Engineer: The target is a bacterial acylphosphatase: MPVSHMFISGRVQGVGFRYFVARLASKYSVCGFVRNLANGDVEVYAEGEEKELDEFRSKVKTGPSHALVVRVAENGVPIMSSNFKSFDILEDE

The starting nanobody, numbered sequentially along its chain, is: QVQLQESGGGLVQAGGSLRLSCAASGSDFKLYEMGWYRQAPGKQREFVAISISGRTRYAGSVKGRFTISRDNAKNTVYLQMNSLEPEDTAVYYCNVLTSVENYWGQGTQVTVSA

Backbone model:
């Protein structure tokens, strides 16, 4: 099961980005979390099936219409099983 | 700028153990992903283990044998490798994902003899 971990920079807070990601996670059946960071970035961590996760990751990088994504720093890795049962919006860090 | 220093590789017989370390220079990496990848001769680099926000994830081939841990005070990630097999022979790379970019160490050779 692949993993996608992203730090997303730009005009990405205060534009509905976290809710956009949570809706995508539901649509593509991925688990994990999203949160705002104090440096202005959005952090996304997602686990899911390869095909759905690839589409999720691609859509997240586009962002909602109010956002401007300038940079995405990311890793993607395969794992055997997921430790998440849902996709959550976490407290800001 | 992030620099990674790996150590702990070497030659070991099958069934043995090694502990890899990777020290990351710079400021606090508590929020960042730290992990281990490996590359065997003639193969693509493959994931081994990651540590993110107190959570750990492993490749299926190493689960139950390898344990990743980190010491945030030292900005250091470890890989405890037990029950080593010849198929674990590879160059092991430390990796840190920050909000700026993905950083890689120089690699440390692990060789497991039958």
């Amino acid at each position: 099961m692949p993993v996608s971990h992203m730090f997303i920079s730009g005009r990405v807070q205060g534009v509905g980005f976290r809710y956009f990601v949570a809706r995508l996670a539901s649509k593509y059946s991925v688990c994990g979390f999203v949160r705002n960071l104090a440096n202005g970035d959005v952090e996304v961590y997602a686990e899911g099936e390869e095909k759905e996760l690839d589409e999720f990751r691609s859509k997240v990088k586009t962002g909602p219409s109010h956002a401007l994504v300038v940079r995405v720093a990311e890793n993607g890795v395969p794992i055997m099983s997921s430790n998440f049962k849902s996709f959550d919006i976490l407290e800001d860090e | 700028q992030v620099q990674l220093q790996e150590s702990g590789g070497g030659l070991v017989q099958a069934g043995g153990s090694l502990r890899l370390s990777c020290a990351a220079s710079g400021s606090d990496f508590k929020l960042y992903e730290m992990g281990w990848y490996r590359q065997a001769p003639g193969k693509q680099r493959e994931f081994v283990a990651i540590s993110i926000s107190g959570r750990t994830r492993y490749a299926g081939s190493v689960k139950g044998r390898f344990t990743i841990s980190r010491d945030n005070a030292k900005n250091t990630v470890y890989l405890q490798m037990n029950s080593l097999e010849p198929e674990d022979t590879a160059v092991y790379y430390c990796n840190v994902l920050t909000s700026v970019e993905n950083y890689w160490g120089q690699g440390t050779q692990v060789t497991v003899s039958a």

Analyst: The structures and binding effects here may be plausible, but all are computed rather than measured.

Engineer: What does L97V, in the binder's CDR3, do?

Analyst: It ranks worse, so the starting design remains the baseline. Valine is shorter than leucine and branches closer to the backbone, but neither design has a reliable placement on the target, so contacts cannot explain the difference.

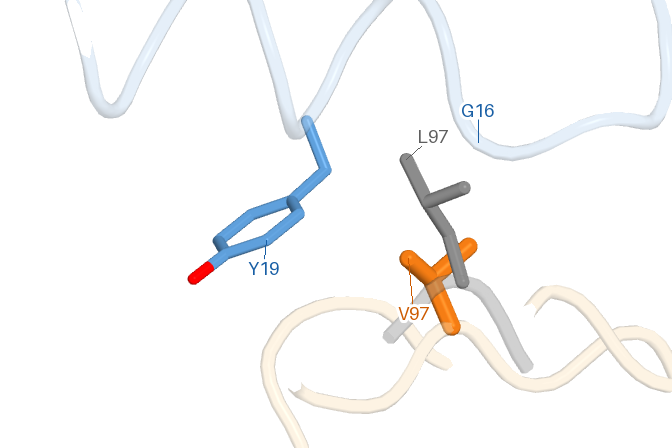
L97V near target G16 and Y19, with the old binder laid onto the new pose; in close-ups the old side chain is gray, the new one orange and target residues blue. Here and below, any dashes link polar atoms that lie close in one sampled model; the discussion ignores those that don't recur across predictions.

Engineer: And L31R, in CDR1?

Analyst: This also ranks worse and is dropped. A long, positive side chain replaces a hydrophobic one, and the binding position is uncertain both before and after, leaving the cause open.

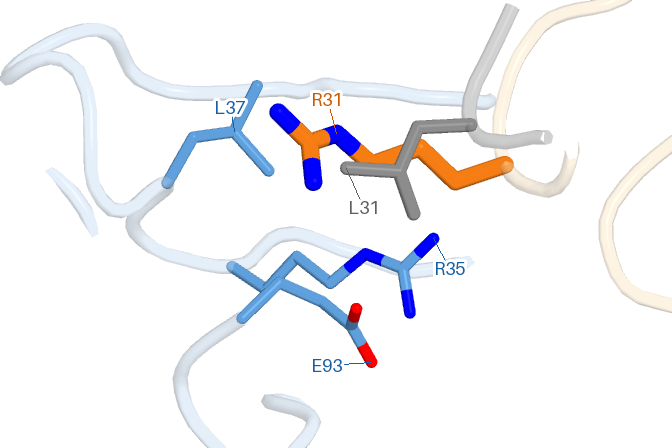
L31R with target R35, L37 and E93.

Engineer: What about shortening the CDR1 acid with E33D?

Analyst: That is predicted to stabilize the complex, and it becomes the baseline. The nanobody now takes a definite position, with D33 hydrogen bonding to H5 on a target strand. Aspartate keeps the charge but is one methylene shorter, which may hold the carboxylate at a better distance from the histidine.

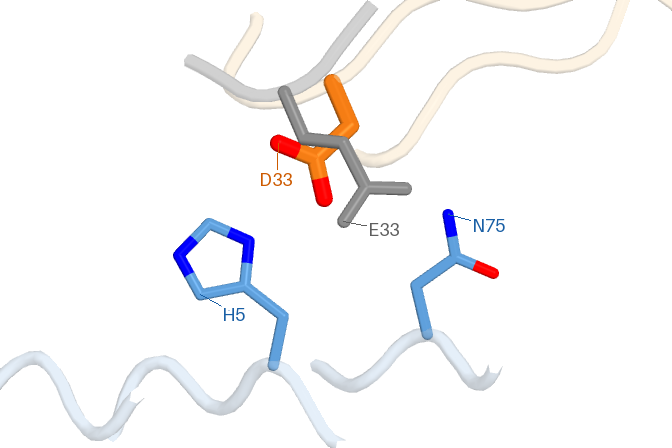
E33D with target H5 and N75.

Engineer: How does I52V, in CDR2, compare with that?

Analyst: It ranks worse, and I52 stays. The isoleucine rests against the target's H5 and Y45, whereas the valine design has no dependable pose. Valine lacks just one carbon, which suggests that this spot between two rings needs the full reach of isoleucine.

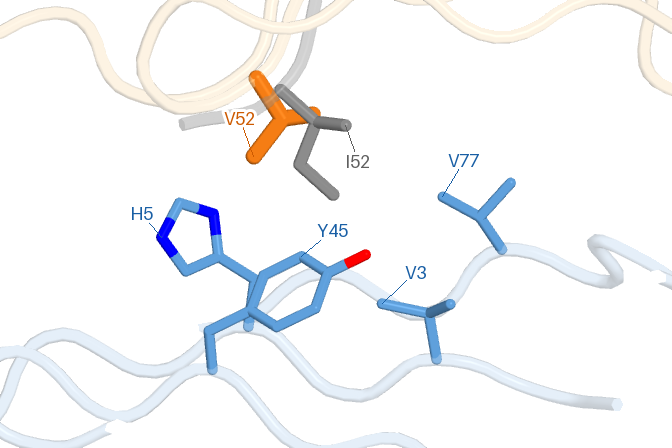
I52V, laid onto the earlier pose, with target V3, H5, Y45 and V77.

Engineer: What happens with I50Y/S99R?

Analyst: The pair is predicted to destabilize the complex greatly and is discarded. In the baseline, CDR2's I50 lies against target V77, and CDR3's S99 makes a backbone hydrogen bond with target R71. The variant cannot be placed with confidence. Tyrosine might crowd V77, or the new arginine might repel R71, but the step does not separate them.

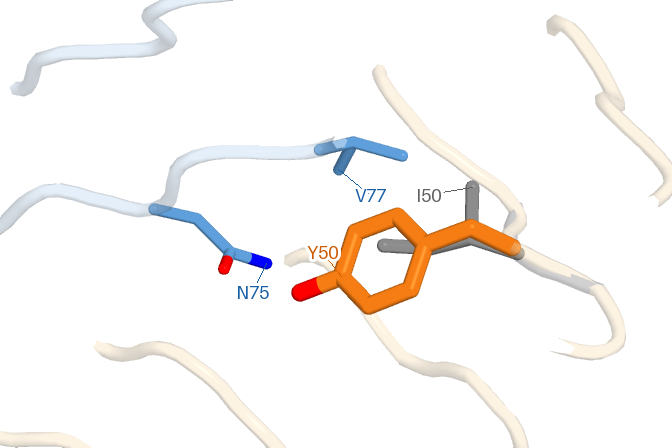
I50Y, laid onto the earlier pose, with target N75 and V77.

Engineer: Does R55K, in CDR2, make a difference?

Analyst: It ranks worse, so arginine is kept. R55 lies against F84 in a target loop, while lysine only grazes N83 and F84. Both are positive, so the loss probably concerns packing: the flat guanidinium group offers more surface than a small amine.

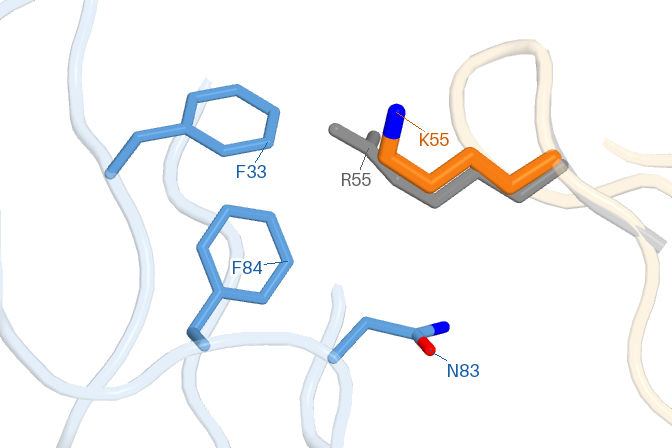
R55K with target F33, N83 and F84.

Engineer: What if position 52 takes threonine, I52T?

Analyst: The design ranks far worse, and the baseline stands. Isoleucine's packing on target H5 and Y45 gives way to an unresolved pose. Threonine is shaped much like valine but carries a hydroxyl, so the larger penalty suggests that polarity adds to the cost of shrinking.

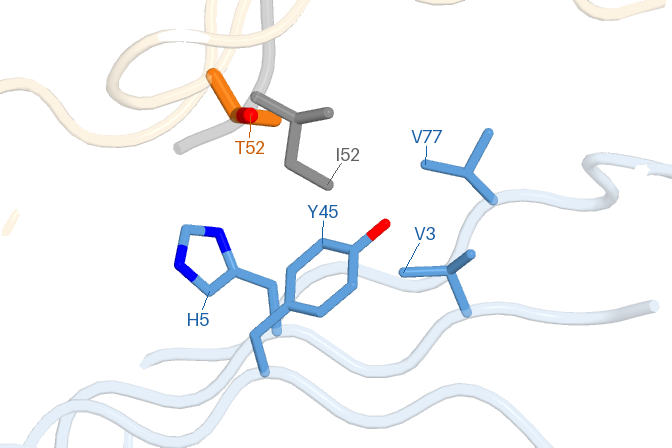
I52T, laid onto the earlier pose, with target V3, H5, Y45 and V77.

Engineer: How does Y32F/N102I fare?

Analyst: It ranks far worse and is not adopted. Y32 in CDR1 sits against target F7 and L37 and hydrogen bonds to N39, while N102 in CDR3 hydrogen bonds to target N75. Each mutation removes a polar group, and no reliable pose remains. Either or both could be responsible.

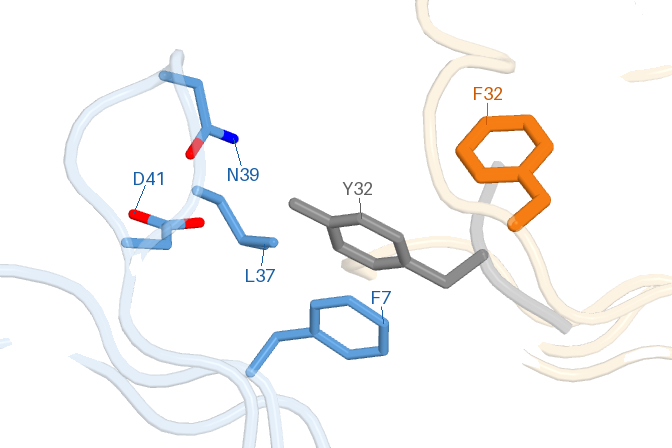
Y32F with target F7, L37, N39 and D41.

Engineer: And I52S/N95S?

Analyst: The prediction is a strongly destabilized complex, so neither is kept. The binder's placement becomes uncertain. N95 in CDR3 only brushed target N75, whereas I52 packed on target H5 and Y45. A small, polar serine at 52 is the likelier cause given the valine and threonine results, although N95S may contribute.

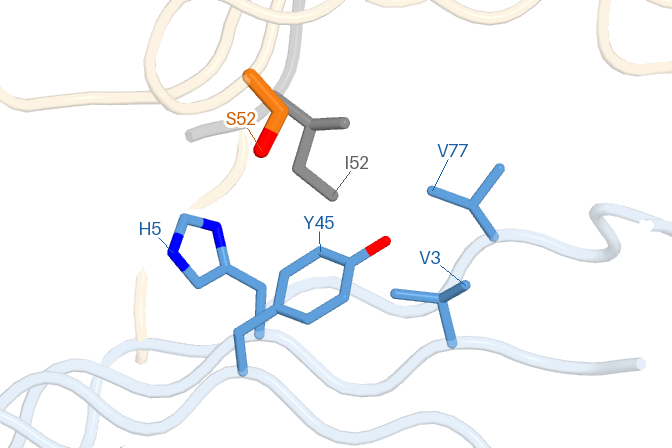
I52S, laid onto the earlier pose, with target V3, H5, Y45 and V77.

Engineer: What does Y32I do by itself?

Analyst: It ranks far worse, and tyrosine stays. The variant has no trustworthy pose. Isoleucine is hydrophobic, but it has neither a flat ring to lay against target F7 and L37 nor a hydroxyl for N39. Hydrophobicity alone seems insufficient here.

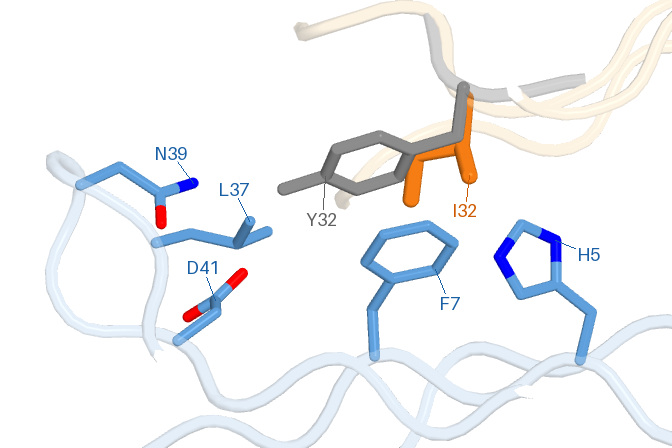
Y32I with target H5, F7, L37, N39 and D41.

Engineer: What about V100D/N102S, both in CDR3?

Analyst: Together they are predicted to destabilize the complex substantially, leaving the baseline as it is. V100 lightly touched target R71 and A73, and N102 hydrogen bonded to target N75. An aspartate might in principle pair with R71, but no clear pose emerges to support that, and the loss cannot be assigned to one mutation.

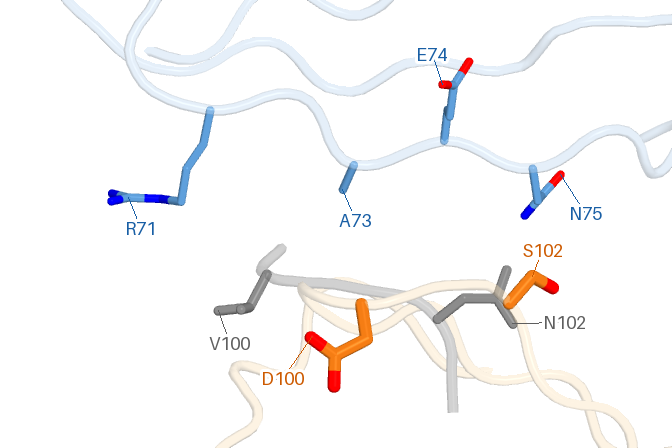
V100D/N102S with target R71, A73, E74 and N75.

Engineer: How does D33T/R57P come out?

Analyst: It ranks worse and is set aside. T33 leans on target F7, replacing the hydrogen bond from D33 to H5. In CDR2, R57 had a hydrogen bond to target Y45, a salt bridge with target E47, and packing on I79 and N83; proline merely rests on Y45. The whole binder shifts, so its Y37 meets target V77 as its F47 and I50 leave that residue. The lost polar contacts may matter, but so may the shift.

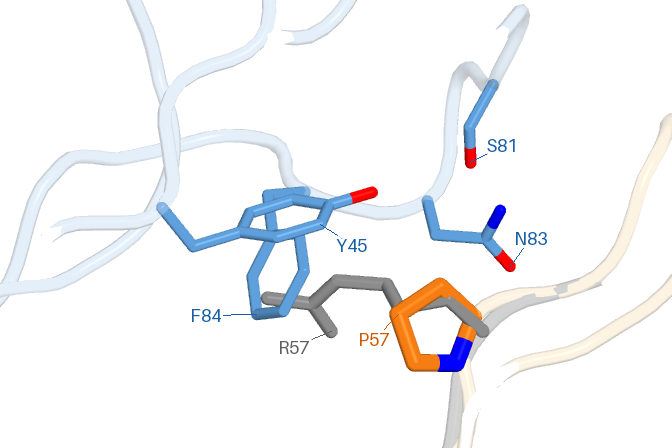
R57P, with the old binder laid onto the new pose, near target Y45, S81, N83 and F84.

Engineer: And with a different partner, D33T/N102T?

Analyst: That ranks far worse, so D33 and N102 remain. They hydrogen bonded to target H5 and N75 respectively, and the double threonine design has no settled position. Both steps containing D33T fit a preference for aspartate, though neither tests it alone.

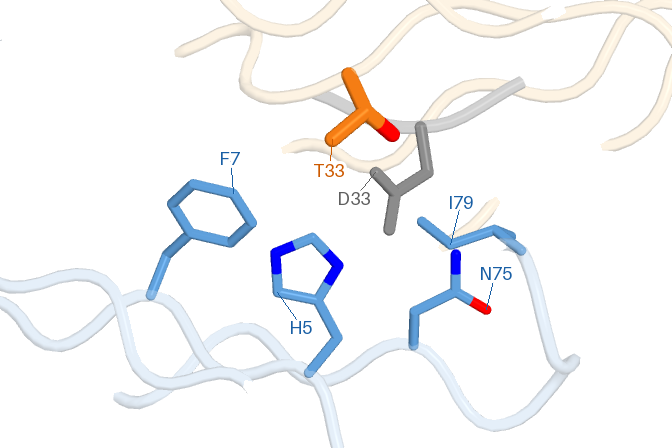
D33T with target H5, F7, N75 and I79.

Engineer: What does S53L do in CDR2?

Analyst: It ranks better and joins the baseline. Serine hydrogen bonded to target E43; leucine gives that up to pack on the target's F33 and Y45. Covering these aromatic side chains plausibly outweighs the lost bond. Elsewhere, binder L97 gains packing on target H5 and binder S99 on target F7, while binder R55 moves from F84 to N83.

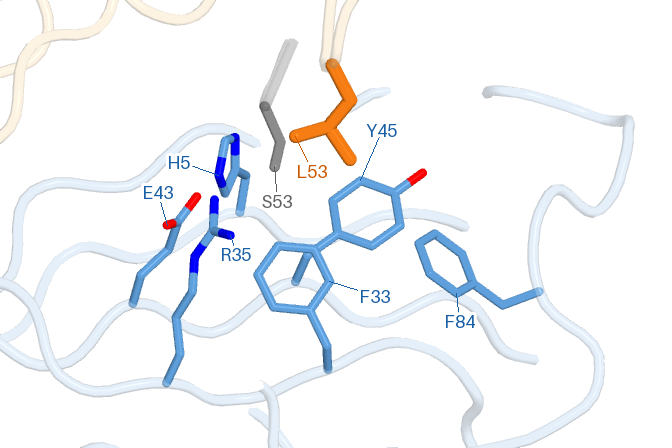
S53L with target H5, F33, R35, E43, Y45 and F84.

Engineer: What about F29D/K30R, in CDR1?

Analyst: This pair is predicted to stabilize the complex greatly, and both mutations are carried forward. K30 had no persistent target contact, but R30 forms a salt bridge with E93 at the target's C terminus, perhaps helped by arginine's reach and broad charged group. Position 29 makes no lasting contact as either residue. The bridge is the visible gain, yet D29 could help indirectly, so the credit belongs to the pair.

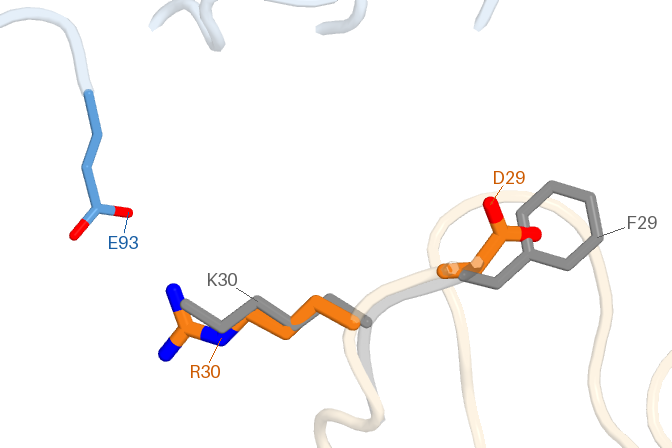
F29D/K30R with target E93.

Engineer: How does V100Q compare with this baseline?

Analyst: It ranks about the same, and valine is retained. Glutamine preserves the backbone hydrogen bond with target R71 and adds a side-chain bond to it. That gain may be offset by the cost of fixing a flexible side chain and stripping away its water.

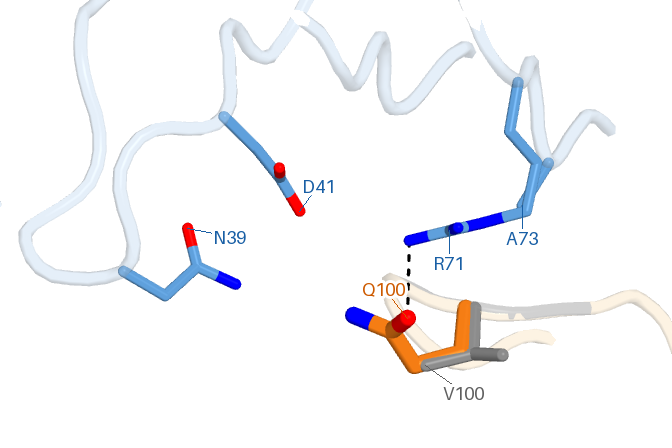
V100Q with target N39, D41, R71 and A73.

Engineer: What if both CDR2 arginines change, R55L/R57F?

Analyst: The design ranks better and becomes the baseline. L55 packs on target N83, as R55 did. R57, which by now lay against target M80 and hydrogen bonded to N83, gives way to a phenylalanine against V3, V77 and S81. Binder F47 also gains target I79, binder L53 gains H5, and binder L97 trades H5 for N75. An aromatic ring seems well suited to the two target valines, though the mutations are not tested separately. Leucine's acceptance suggests that position 55 does not need a charge.

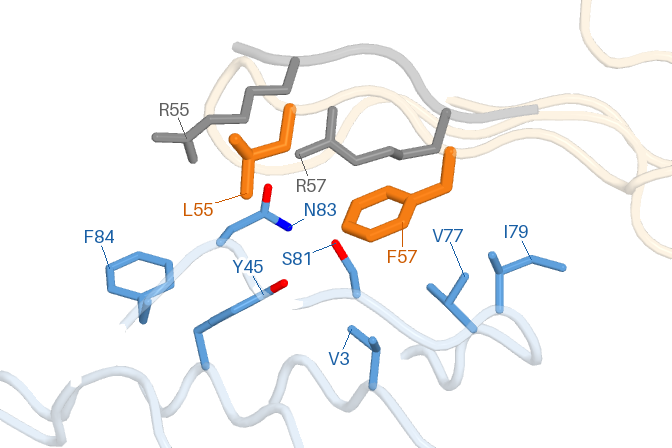
R55L/R57F with target V3, Y45, V77, I79, S81, N83 and F84.

Engineer: And S99N/N102S, in CDR3?

Analyst: Predicted stability is essentially unchanged, so the baseline holds. N99 keeps serine's packing on target F7 and switches its hydrogen bond from N39 to D41. N102 was bonding to the backbone of target E74, while S102 has no regular partner. Either that bond matters little here or N99 compensates, so the earlier losses involving position 102 do not show that asparagine is essential.

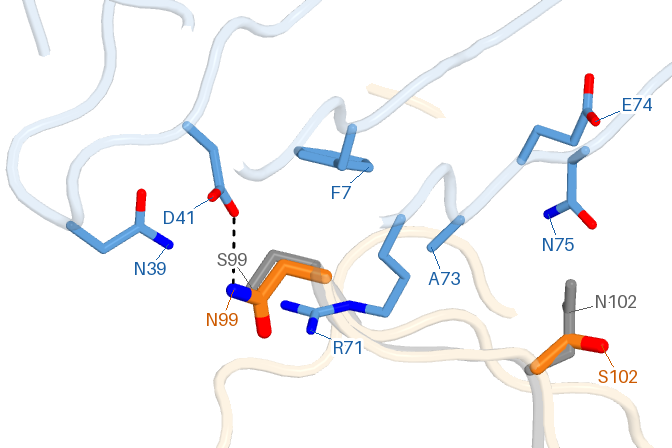
S99N/N102S with target F7, N39, D41, R71, A73, E74 and N75.

Engineer: What does L55M do?

Analyst: It ranks level with the baseline, and leucine stays. Methionine extends the packing from target N83 to Y45 and F84 as well. The wider contact brings no predicted benefit, possibly because methionine gives up more flexibility to make it.

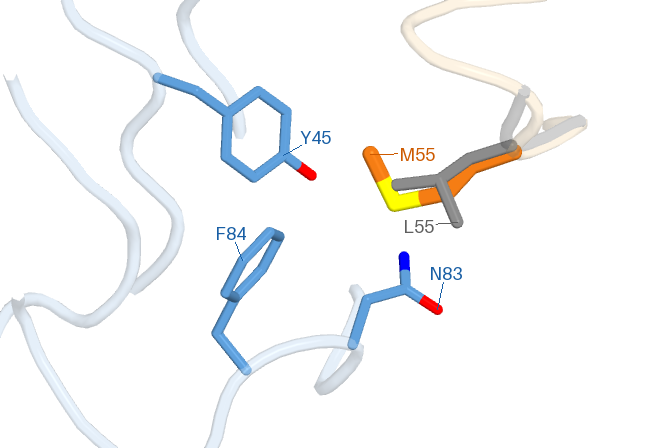
L55M with target Y45, N83 and F84.

Engineer: Which design is best overall?

Analyst: The one carrying F29D/K30R/E33D/S53L/R55L/R57F, which ranks far better than the start and has a confidently predicted interface: QVQLQESGGGLVQAGGSLRLSCAASGSDDRLYDMGWYRQAPGKQREFVAISILGLTFYAGSVKGRFTISRDNAKNTVYLQMNSLEPEDTAVYYCNVLTSVENYWGQGTQVTVSA

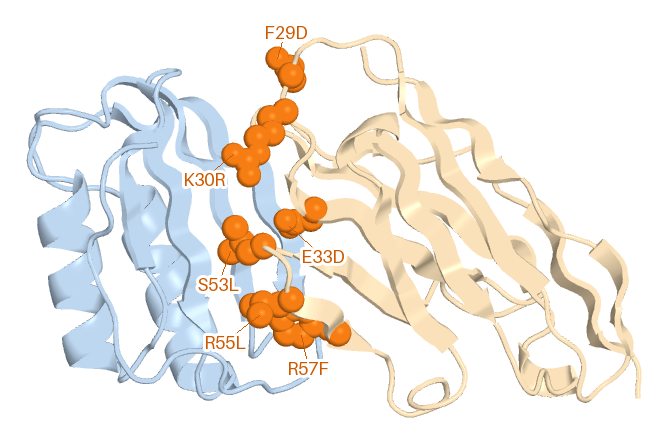
The final complex, with the target pale blue, the binder pale orange and side chains that differ from the start as orange spheres.

Engineer: So what does this target want from a binder?

Analyst: The predictions favor hydrophobic coverage of its strands, supported by well-placed polar groups. CDR2 supplies much of the packing: I52 on target H5 and Y45, L53 on those and F33, and F57 on V3, V77 and S81. Binder I50 and framework F47 also cover target V77. In CDR1, the favored residues are a tyrosine at 32 against target F7, a short acid at 33 bonding to H5 and N75, and an arginine at 30 reaching E93, whose benefit is seen only alongside D29. In CDR3, L97 lies across target F7 and A73 to N75.

There is some latitude: leucine or methionine at binder position 55, valine or glutamine at 100, and the S99N/N102S pair. The predictions argue against smaller or polar residues at 52, isoleucine in place of the ring at 32, the longer acid at 33 and lysine at 55. An added hydrogen bond or a wider contact does not by itself make a design rank better.